# Side-chain replacements in a minibinder against a DUF3168 domain-containing protein

An isoleucine in a loop of the target, a DUF3168 domain-containing protein, marks the place where helices, a loop and a strand of an 82-residue minibinder converge. All structures and binding effects described here are computed, and none is measured.

Target sequence: MNTTDIFRYIKERLESDSAIQEIVESKIYPIAIMRNVKLPYIIQNAKLNSISDTKDGEYEREITSTIAVFGENQDVPMKVISEMERLFSGDVEEVDYLDVSEIKVNTWDFDEDDGVFGGIIELTIKIDV

Starting binder: NEEEEEKQFRAEFKFLIKLAKLLPDEDYTPEDIKKLFKEEKELKEVIFNWSNPDGTISLLHLKRDENGEIDVTLEKVPEENQ

In silico complex, binder last:
Amino acid sequence: MNTTDIFRYIKERLESDSAIQEIVESKIYPIAIMRNVKLPYIIQNAKLNSISDTKDGEYEREITSTIAVFGENQDVPMKVISEMERLFSGDVEEVDYLDVSEIKVNTWDFDEDDGVFGGIIELTIKIDV
Amino acid sequence: NEEEEEKQFRAEFKFLIKLAKLLPDEDYTPEDIKKLFKEEKELKEVIFNWSNPDGTISLLHLKRDENGEIDVTLEKVPEENQ
């Protein structure tokens, strides 16, 4: 439920940003059935951190969303992560399928393995349920 | 706690960069992904979108239990949410 909506929300935010789109276009993927995928591209992950509730039920959920970008050189992940930090540190965009109340950029990092250059950013997303 | 969260973040990143080397292959399988997940002992859980051959989306969920055993599930997302 919320995990799918979080993936959709993040994908739509990334796709609507022109700076990010110029670099990765629409290569924002789930894992499966990707063949001959060429760099650069973005991969998403998410997990539920906590649920805040009362005796009347759940009212707030906190999700950690992790977004990774991979490219053939160091400039790609550095640029895309910088733009993601800008994007997700700004105003929360309202959508009709998910009540996002807050997004926090937790941290980011960079690494390289055998010619694949990666960047990763971690967000905390609070939603009202 | 912060120390455990840092371990998860680092383990997740190591897993994802190895995954990125796999994704260009034409013949990778969920078992290949499970193998990469198994290598990152500190990583407890990842959830990804999984595109089915019929165009629908599932959630691929990999989870390590307290005994170190890995559970892999695919859960279809209702089509009305696509």
């Amino acid at each position: 439920m919320n995990t799918t909506d979080i993936f959709r929300y993040i994908k739509e935010r990334l796709e609507s940003d022109s700076a990010i789109q110029e670099i990765v276009e629409s290569k924002i993927y789930p894992i499966a059935i990707m063949r001959n995928v060429k760099l650069p591209y973005i991969i998403q992950n998410a997990k539920l951190n906590s649920i805040s509730d009362t005796k009347d039920g759940e009212y707030e959920r906190e999700i950690t969303s992790t977004i990774a970008v991979f490219g053939e050189n160091q400039d790609v992940p550095m640029k895309v992560i910088s733009e993601m930090e800008r994007l997700f540190s700004g105003d929360v965009e309202e959508v009709d399928y998910l009540d996002v109340s807050e997004i926090k950029v937790n941290t980011w990092d960079f690494d390289e393995d055998d010619g694949v250059f990666g960047g990763i950013i971690e967000l905390t997303i609070k939603i009202d349920v | 706690n912060e120390e455990e969260e840092e371990k998860q973040f680092r383990a997740e990143f190591k897993f994802l960069i190895k995954l990125a080397k796999l994704l260009p292959d034409e013949d990778y399988t969920p078992e290949d992904i499970k193998k990469l997940f198994k290598e990152e002992k500190e990583l407890k859980e990842v959830i990804f979108n999984w595109s089915n051959p019929d165009g629908t989306i599932s959630l691929l969920h990999l989870k390590r239990d307290e005994n170190g055993e890995i559970d892999v599930t695919l859960e279809k997302v209702p089509e009305e949410n696509q």

This residue, target Ile31, borders a sheet on which the binder's first helix lies. Each variant is built on the working design, the best so far, and compared with it.

## I17F, D25S and E26G

Predicted affinity following I17F, D25S and E26G turns out essentially unchanged. In the first helix, Phe17 keeps the isoleucine's contacts and also reaches target Val116 and Gly118. Ser25 has no stable partner, and Gly26 in the adjoining loop gives up a hydrogen bond to target Asn36. Gain and loss may cancel, and the starting design is retained.

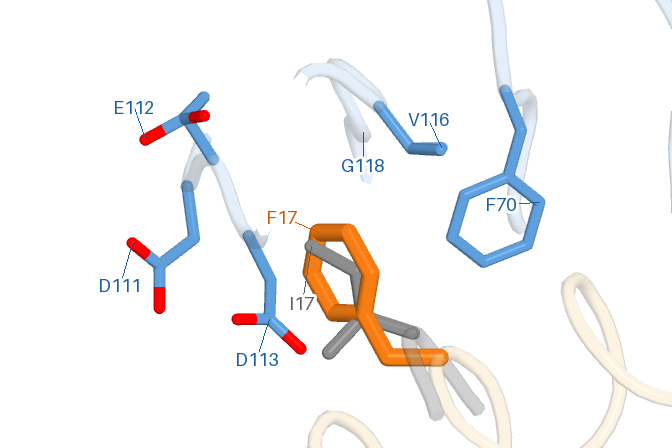
I17F, with the old side chain gray, the new one orange, and target residues including Phe70, Val116 and Gly118 blue. Throughout, dashed lines are the polar contacts of just the one model drawn; a bond that most other predictions lack is treated as absent in the text.

## Y28M

In the presence of Y28M, modelled binding appears enhanced. The loop tyrosine rests on target Ile31 and hydrogen-bonds to the backbone of Ile31 and Met34, whereas methionine makes no lasting contact. Binder Asp27 now meets target Arg35, suggesting that the loop resettles, although the contacts do not clearly explain the gain. Y28M enters the working design.

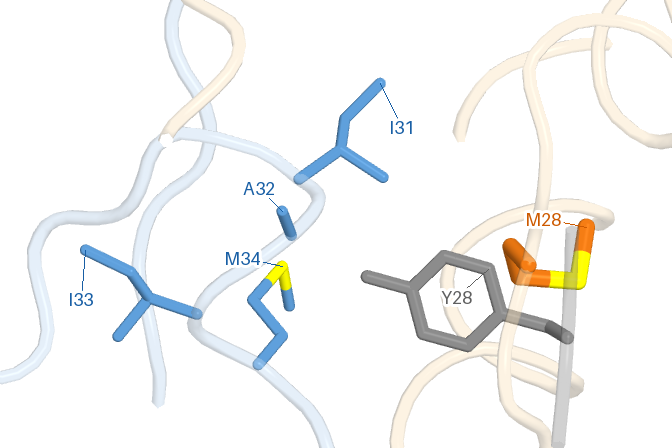
Y28M beside target Ile31, Ala32, Ile33 and Met34.

## Q8Y and L23A

The variant with Q8Y and L23A is predicted to be a severely compromised binder. Leu23, late in the first helix, sits against target Ile31 and Met34, while alanine only grazes the surface. Tyr8 loses the glutamine's marginal contact with target Lys47. Reduced hydrophobic packing at position 23 is a plausible cause, though it is not isolated. Neither replacement is kept.

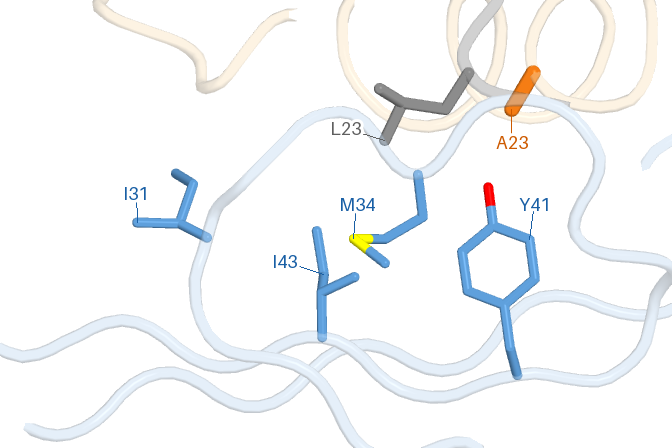
L23A with target Ile31, Met34, Tyr41 and Ile43.

## P24W and N49W

Relative to the working design, P24W and N49W make the computed interaction weaker. Trp24 finds target Leu39, Glu72 and Val116, and Trp49 in the first strand adds target Lys11 and Gln44. However, both positions lose main-chain hydrogen bonds, to target Asn36 and Ile31 respectively. The bulky rings may hold the backbones apart, and the pair is dropped.

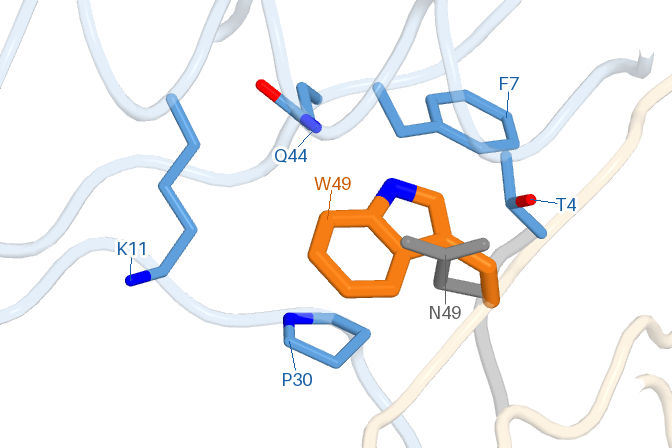
N49W among target Phe7, Lys11, Pro30 and Gln44.

## L16M, D25N and S51R

Under L16M, D25N and S51R, predicted affinity goes up. Binder Leu16 only skims the sheet, but Met16 settles on target Ile43, Asn45 and Ala68, perhaps because its unbranched chain reaches further. Arg51 in the first strand adds target Pro30, while Asn25 brushes target Arg35. Their separate contributions are unknown, and all three are carried forward.

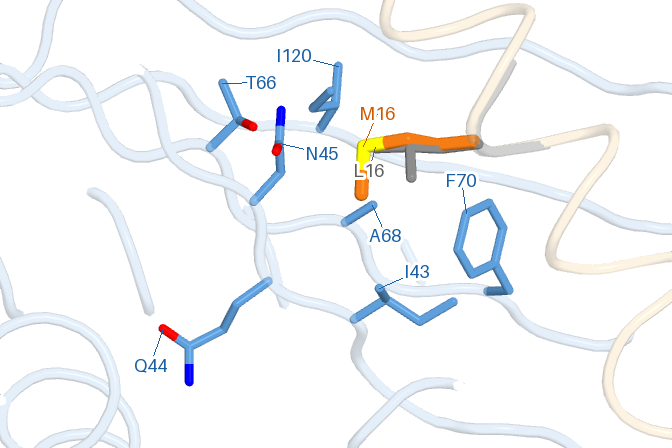
L16M over target Ile43, Asn45 and Ala68.

## E42D

What E42D produces in the model is essentially unaltered binding. Neither glutamate nor aspartate at this binder loop position engages the target consistently, so shortening the side chain while keeping its charge probably matters little. Glu42 stays.

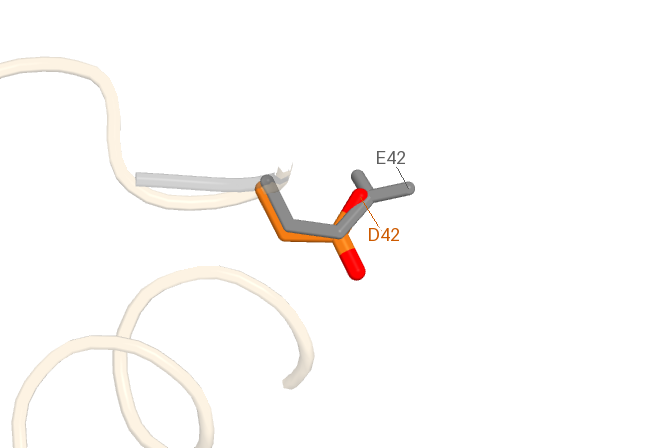
E42D, with no target residue near enough to be drawn.

## L23Q

Computed affinity following L23Q turns out far lower. Glutamine loses the leucine's hold on target Ile31 and Met34, and binder Ala20 and Pro24 cease to lie against target Tyr41. This single replacement suggests that a polar amide suits the hydrophobic patch poorly, and that leucine helps seat the end of the helix. Leu23 is retained.

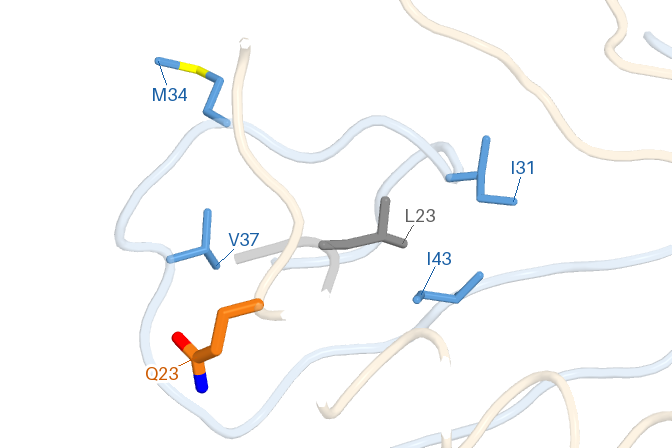
L23Q near target Ile31, Met34, Val37 and Ile43.

## L23F and V46S

With L23F and V46S present, predicted binding appears diminished. Phe23 keeps target Ile31 but exchanges Met34 for Ala32 and Ile43. In the first strand, Ser46 hydrogen-bonds to target Asn45 where valine simply rests against it. Binder Glu12 also loses its bonds to target Lys47 and Thr66. Shape may matter at position 23, but either replacement could be responsible, and neither is adopted.

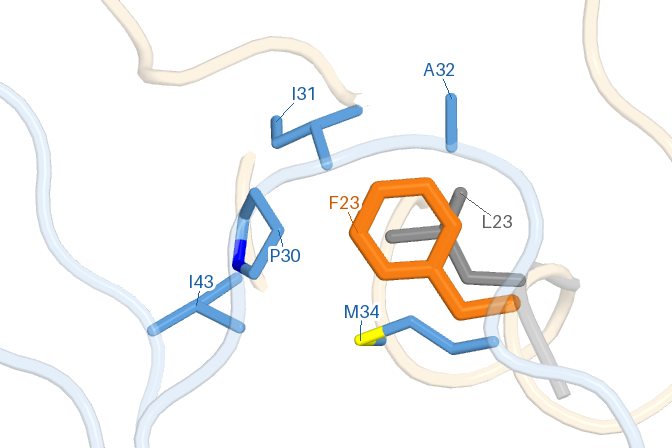
L23F against target Ile31, Ala32, Met34 and Ile43.

## E12N and I57L

The variant with E12N and I57L behaves in the model as a greatly improved binder. In the first helix, Asn12 preserves the glutamate's hydrogen bonds to target Asn45 and Thr66. It forfeits a salt bridge with target Lys47 but removes a negative charge close to target Glu122.

Leu57 in the second strand touches target Pro30 just as isoleucine does, while binder Asn49 and Leu59 gain contacts with target Thr4. Relief of repulsion is a reasonable explanation, although better seating of the strands may contribute. Both replacements join the working design.

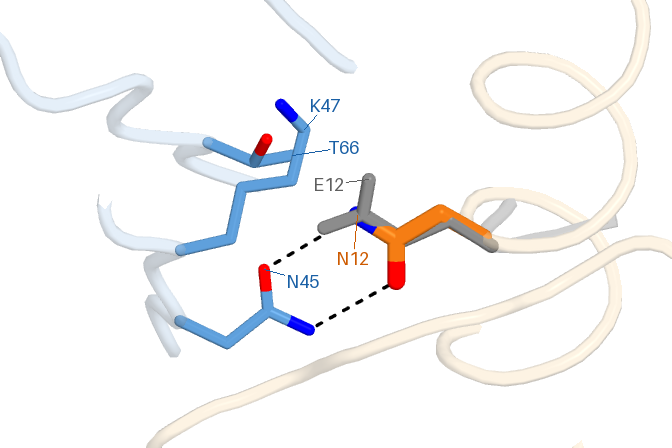
E12N with target Asn45, Lys47 and Thr66.

## M16F and F48V

Compared with the working design, M16F and F48V make the predicted interaction much weaker. Phe16 gains target Ile31 but leaves Gln44 and Ala68, and the smaller Val48 in the first strand loses target Asn45. The main-chain hydrogen bond between binder Ile47 and target Ala46 also disappears. Moving bulk from strand to helix seems to disturb the fit, and the variant is set aside.

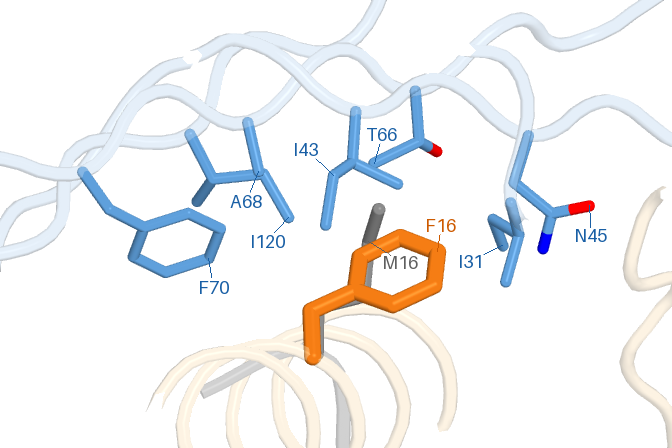
M16F above target Ile31, Ile43, Asn45 and Ala68.

## M16W, F48W and N49A

Under M16W, F48W and N49A, expected affinity goes down sharply. The original residues together cover target Ile31, Ile43, Asn45 and Phe7, among others. The variant cannot be placed reliably on the target, so its contacts are unknown and crowding by the tryptophans is only a conjecture. None of the replacements is kept.

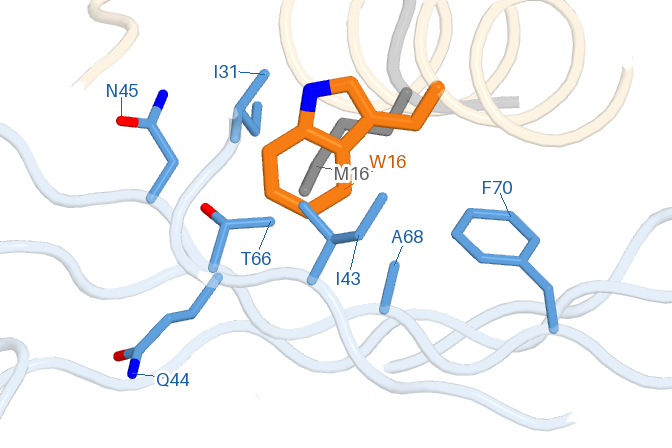
M16W with target Ile43, Gln44, Asn45 and Ala68.

## F13L, P24E and F48V

F13L, P24E and F48V produce weaker predicted binding. Phe13 in the first helix lies across target Gly118 and Gly119, where the absence of side chains presumably leaves room for a flat ring. Leucine loses these contacts and that with target Phe110. Glu24 abandons target Asn36 and Tyr41, while Val48 keeps the phenylalanine's partners. The cost cannot be apportioned, and the working design stands.

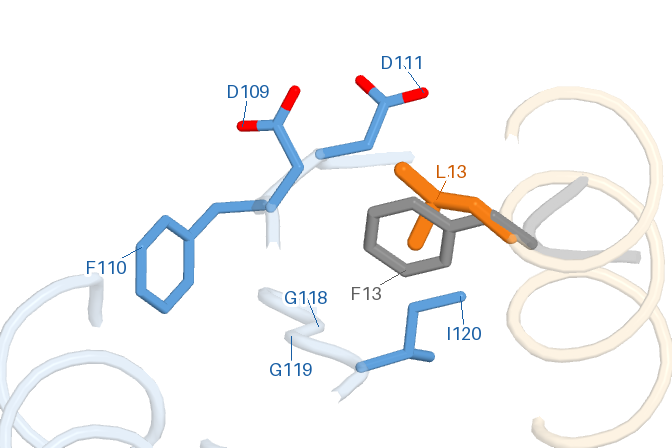
F13L over target Phe110, Gly118, Gly119 and Ile120.

## M28Y, I47F and F48V

Modelled affinity following M28Y, I47F and F48V turns out much lower. The restored Tyr28 contacts target Ile31 and Ala32, Phe47 in the first strand trades target Leu48 for Lys47, and Val48 still reaches target Ile31 and Asn45. These contacts do not explain so large a drop. The variant does reverse the favorable Y28M and shares F48V with earlier losses, and it is discarded.

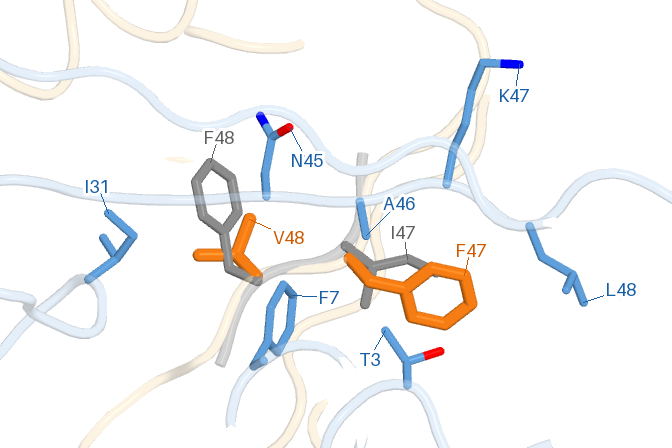
I47F and F48V beside target Phe7, Ile31, Asn45 and Ala46.

## N12T and D27N

In the presence of N12T and D27N, computed binding appears diminished. Thr12 touches target Thr66 but lacks the asparagine's hydrogen bonds to it and to Asn45, perhaps for want of reach. In the loop, neutral Asn27 cannot maintain the aspartate's salt bridge with target Arg35. Either loss could matter, so Asn12 and Asp27 both remain plausible contributors, and both stay.

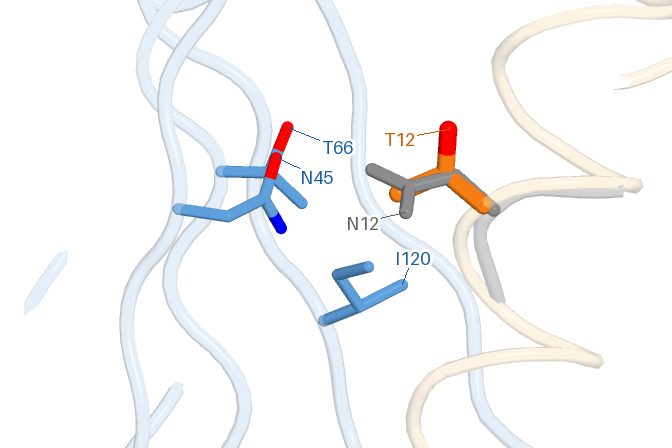
N12T near target Asn45, Thr66 and Ile120.

## M16W and L23E

The variant with M16W and L23E is modelled as a far poorer binder. Trp16 retains most of the methionine's partners, but charged Glu23 leaves target Ile31 and Met34. The binder shifts, and its Phe13 comes away from target Gly118 and Gly119. Added bulk and a charge facing a nonpolar patch may both unseat the helix. Neither replacement is carried forward.

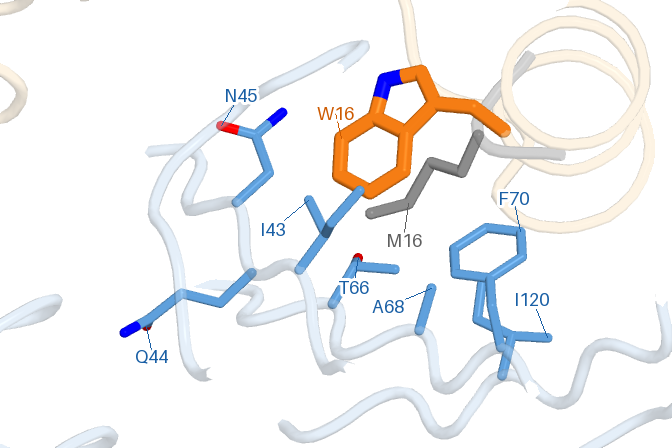
M16W against target Ile43, Asn45, Ala68 and Phe70.

## I47F

Relative to the working design, I47F makes the predicted interaction neither clearly stronger nor weaker. The ring loses target Leu48 but preserves contact with Thr3 and Phe7 and the main-chain hydrogen bond to Ala46. This tolerance points toward M28Y, F48V or a combined effect as the source of the earlier drop. Ile47 stays.

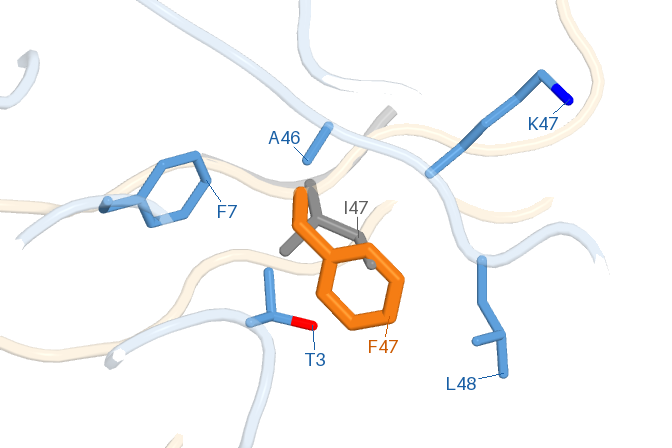
I47F with target Thr3, Phe7, Ala46 and Leu48.

## I47F and R51A

Under I47F and R51A, predicted affinity holds roughly steady. Phe47 sits as it does alone. Ala51 keeps the arginine's contact with target Pro30 and its main-chain hydrogen bond to Ile31, and adds target Ile33. The long, charged side chain therefore seems dispensable here. The working design is unchanged.

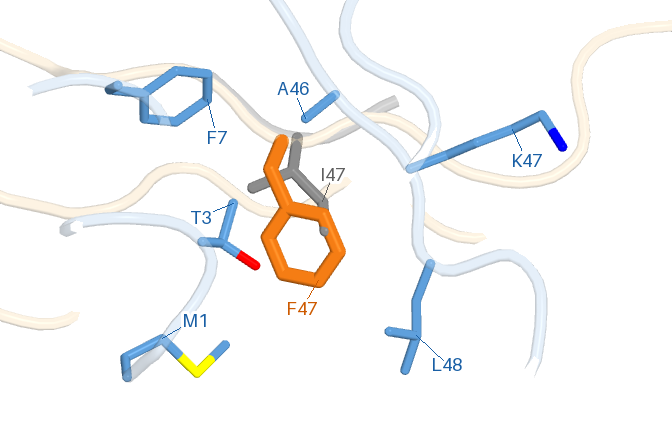
I47F beside target Met1, Thr3, Phe7 and Ala46.

## The final design and what the target favors

The best design carries E12N, L16M, D25N, Y28M, S51R and I57L. It is predicted to bind far better than the starting design, and its interface is modelled with confidence.

Final binder: NEEEEEKQFRANFKFMIKLAKLLPNEDMTPEDIKKLFKEEKELKEVIFNWRNPDGTLSLLHLKRDENGEIDVTLEKVPEENQ

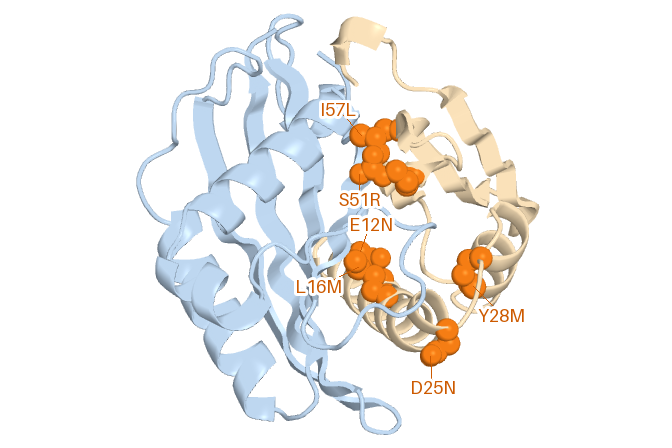
The final complex, with the target pale blue, the binder pale orange and side chains that differ from the start as orange spheres.

Along the binder's first helix, the predictions favor hydrophobic side chains matched to the surface. The clearest case is leucine at position 23, against target Ile31 and Met34. Combined replacements also support methionine at 16 over target Ile43 and Ala68, phenylalanine at 13 over the target's glycines, and proline at 24 beside target Asn36 and Tyr41.

Among polar positions, they favor a neutral amide at 12, bonded to target Asn45 and Thr66, and aspartate at 27, facing target Arg35. Binder Phe9 and the salt bridges from Arg10 and Lys21 to target Asp109 and Asp113 also belong to the interface but are untested. At position 28, methionine is preferred to tyrosine despite having no stable partner.

In the first strand, the favored arrangement keeps phenylalanine at 48 and the main-chain hydrogen bonds to target Ala46 and Ile31, with some side-chain freedom at 47 and 51. The predictions argue most directly against a polar residue at 23. With less certainty, because the replacements come in groups, they also disfavor alanine or phenylalanine there, aromatic rings at 16, valine at 48, tryptophan at 24 or 49, and a negative charge at 12 near target Glu122.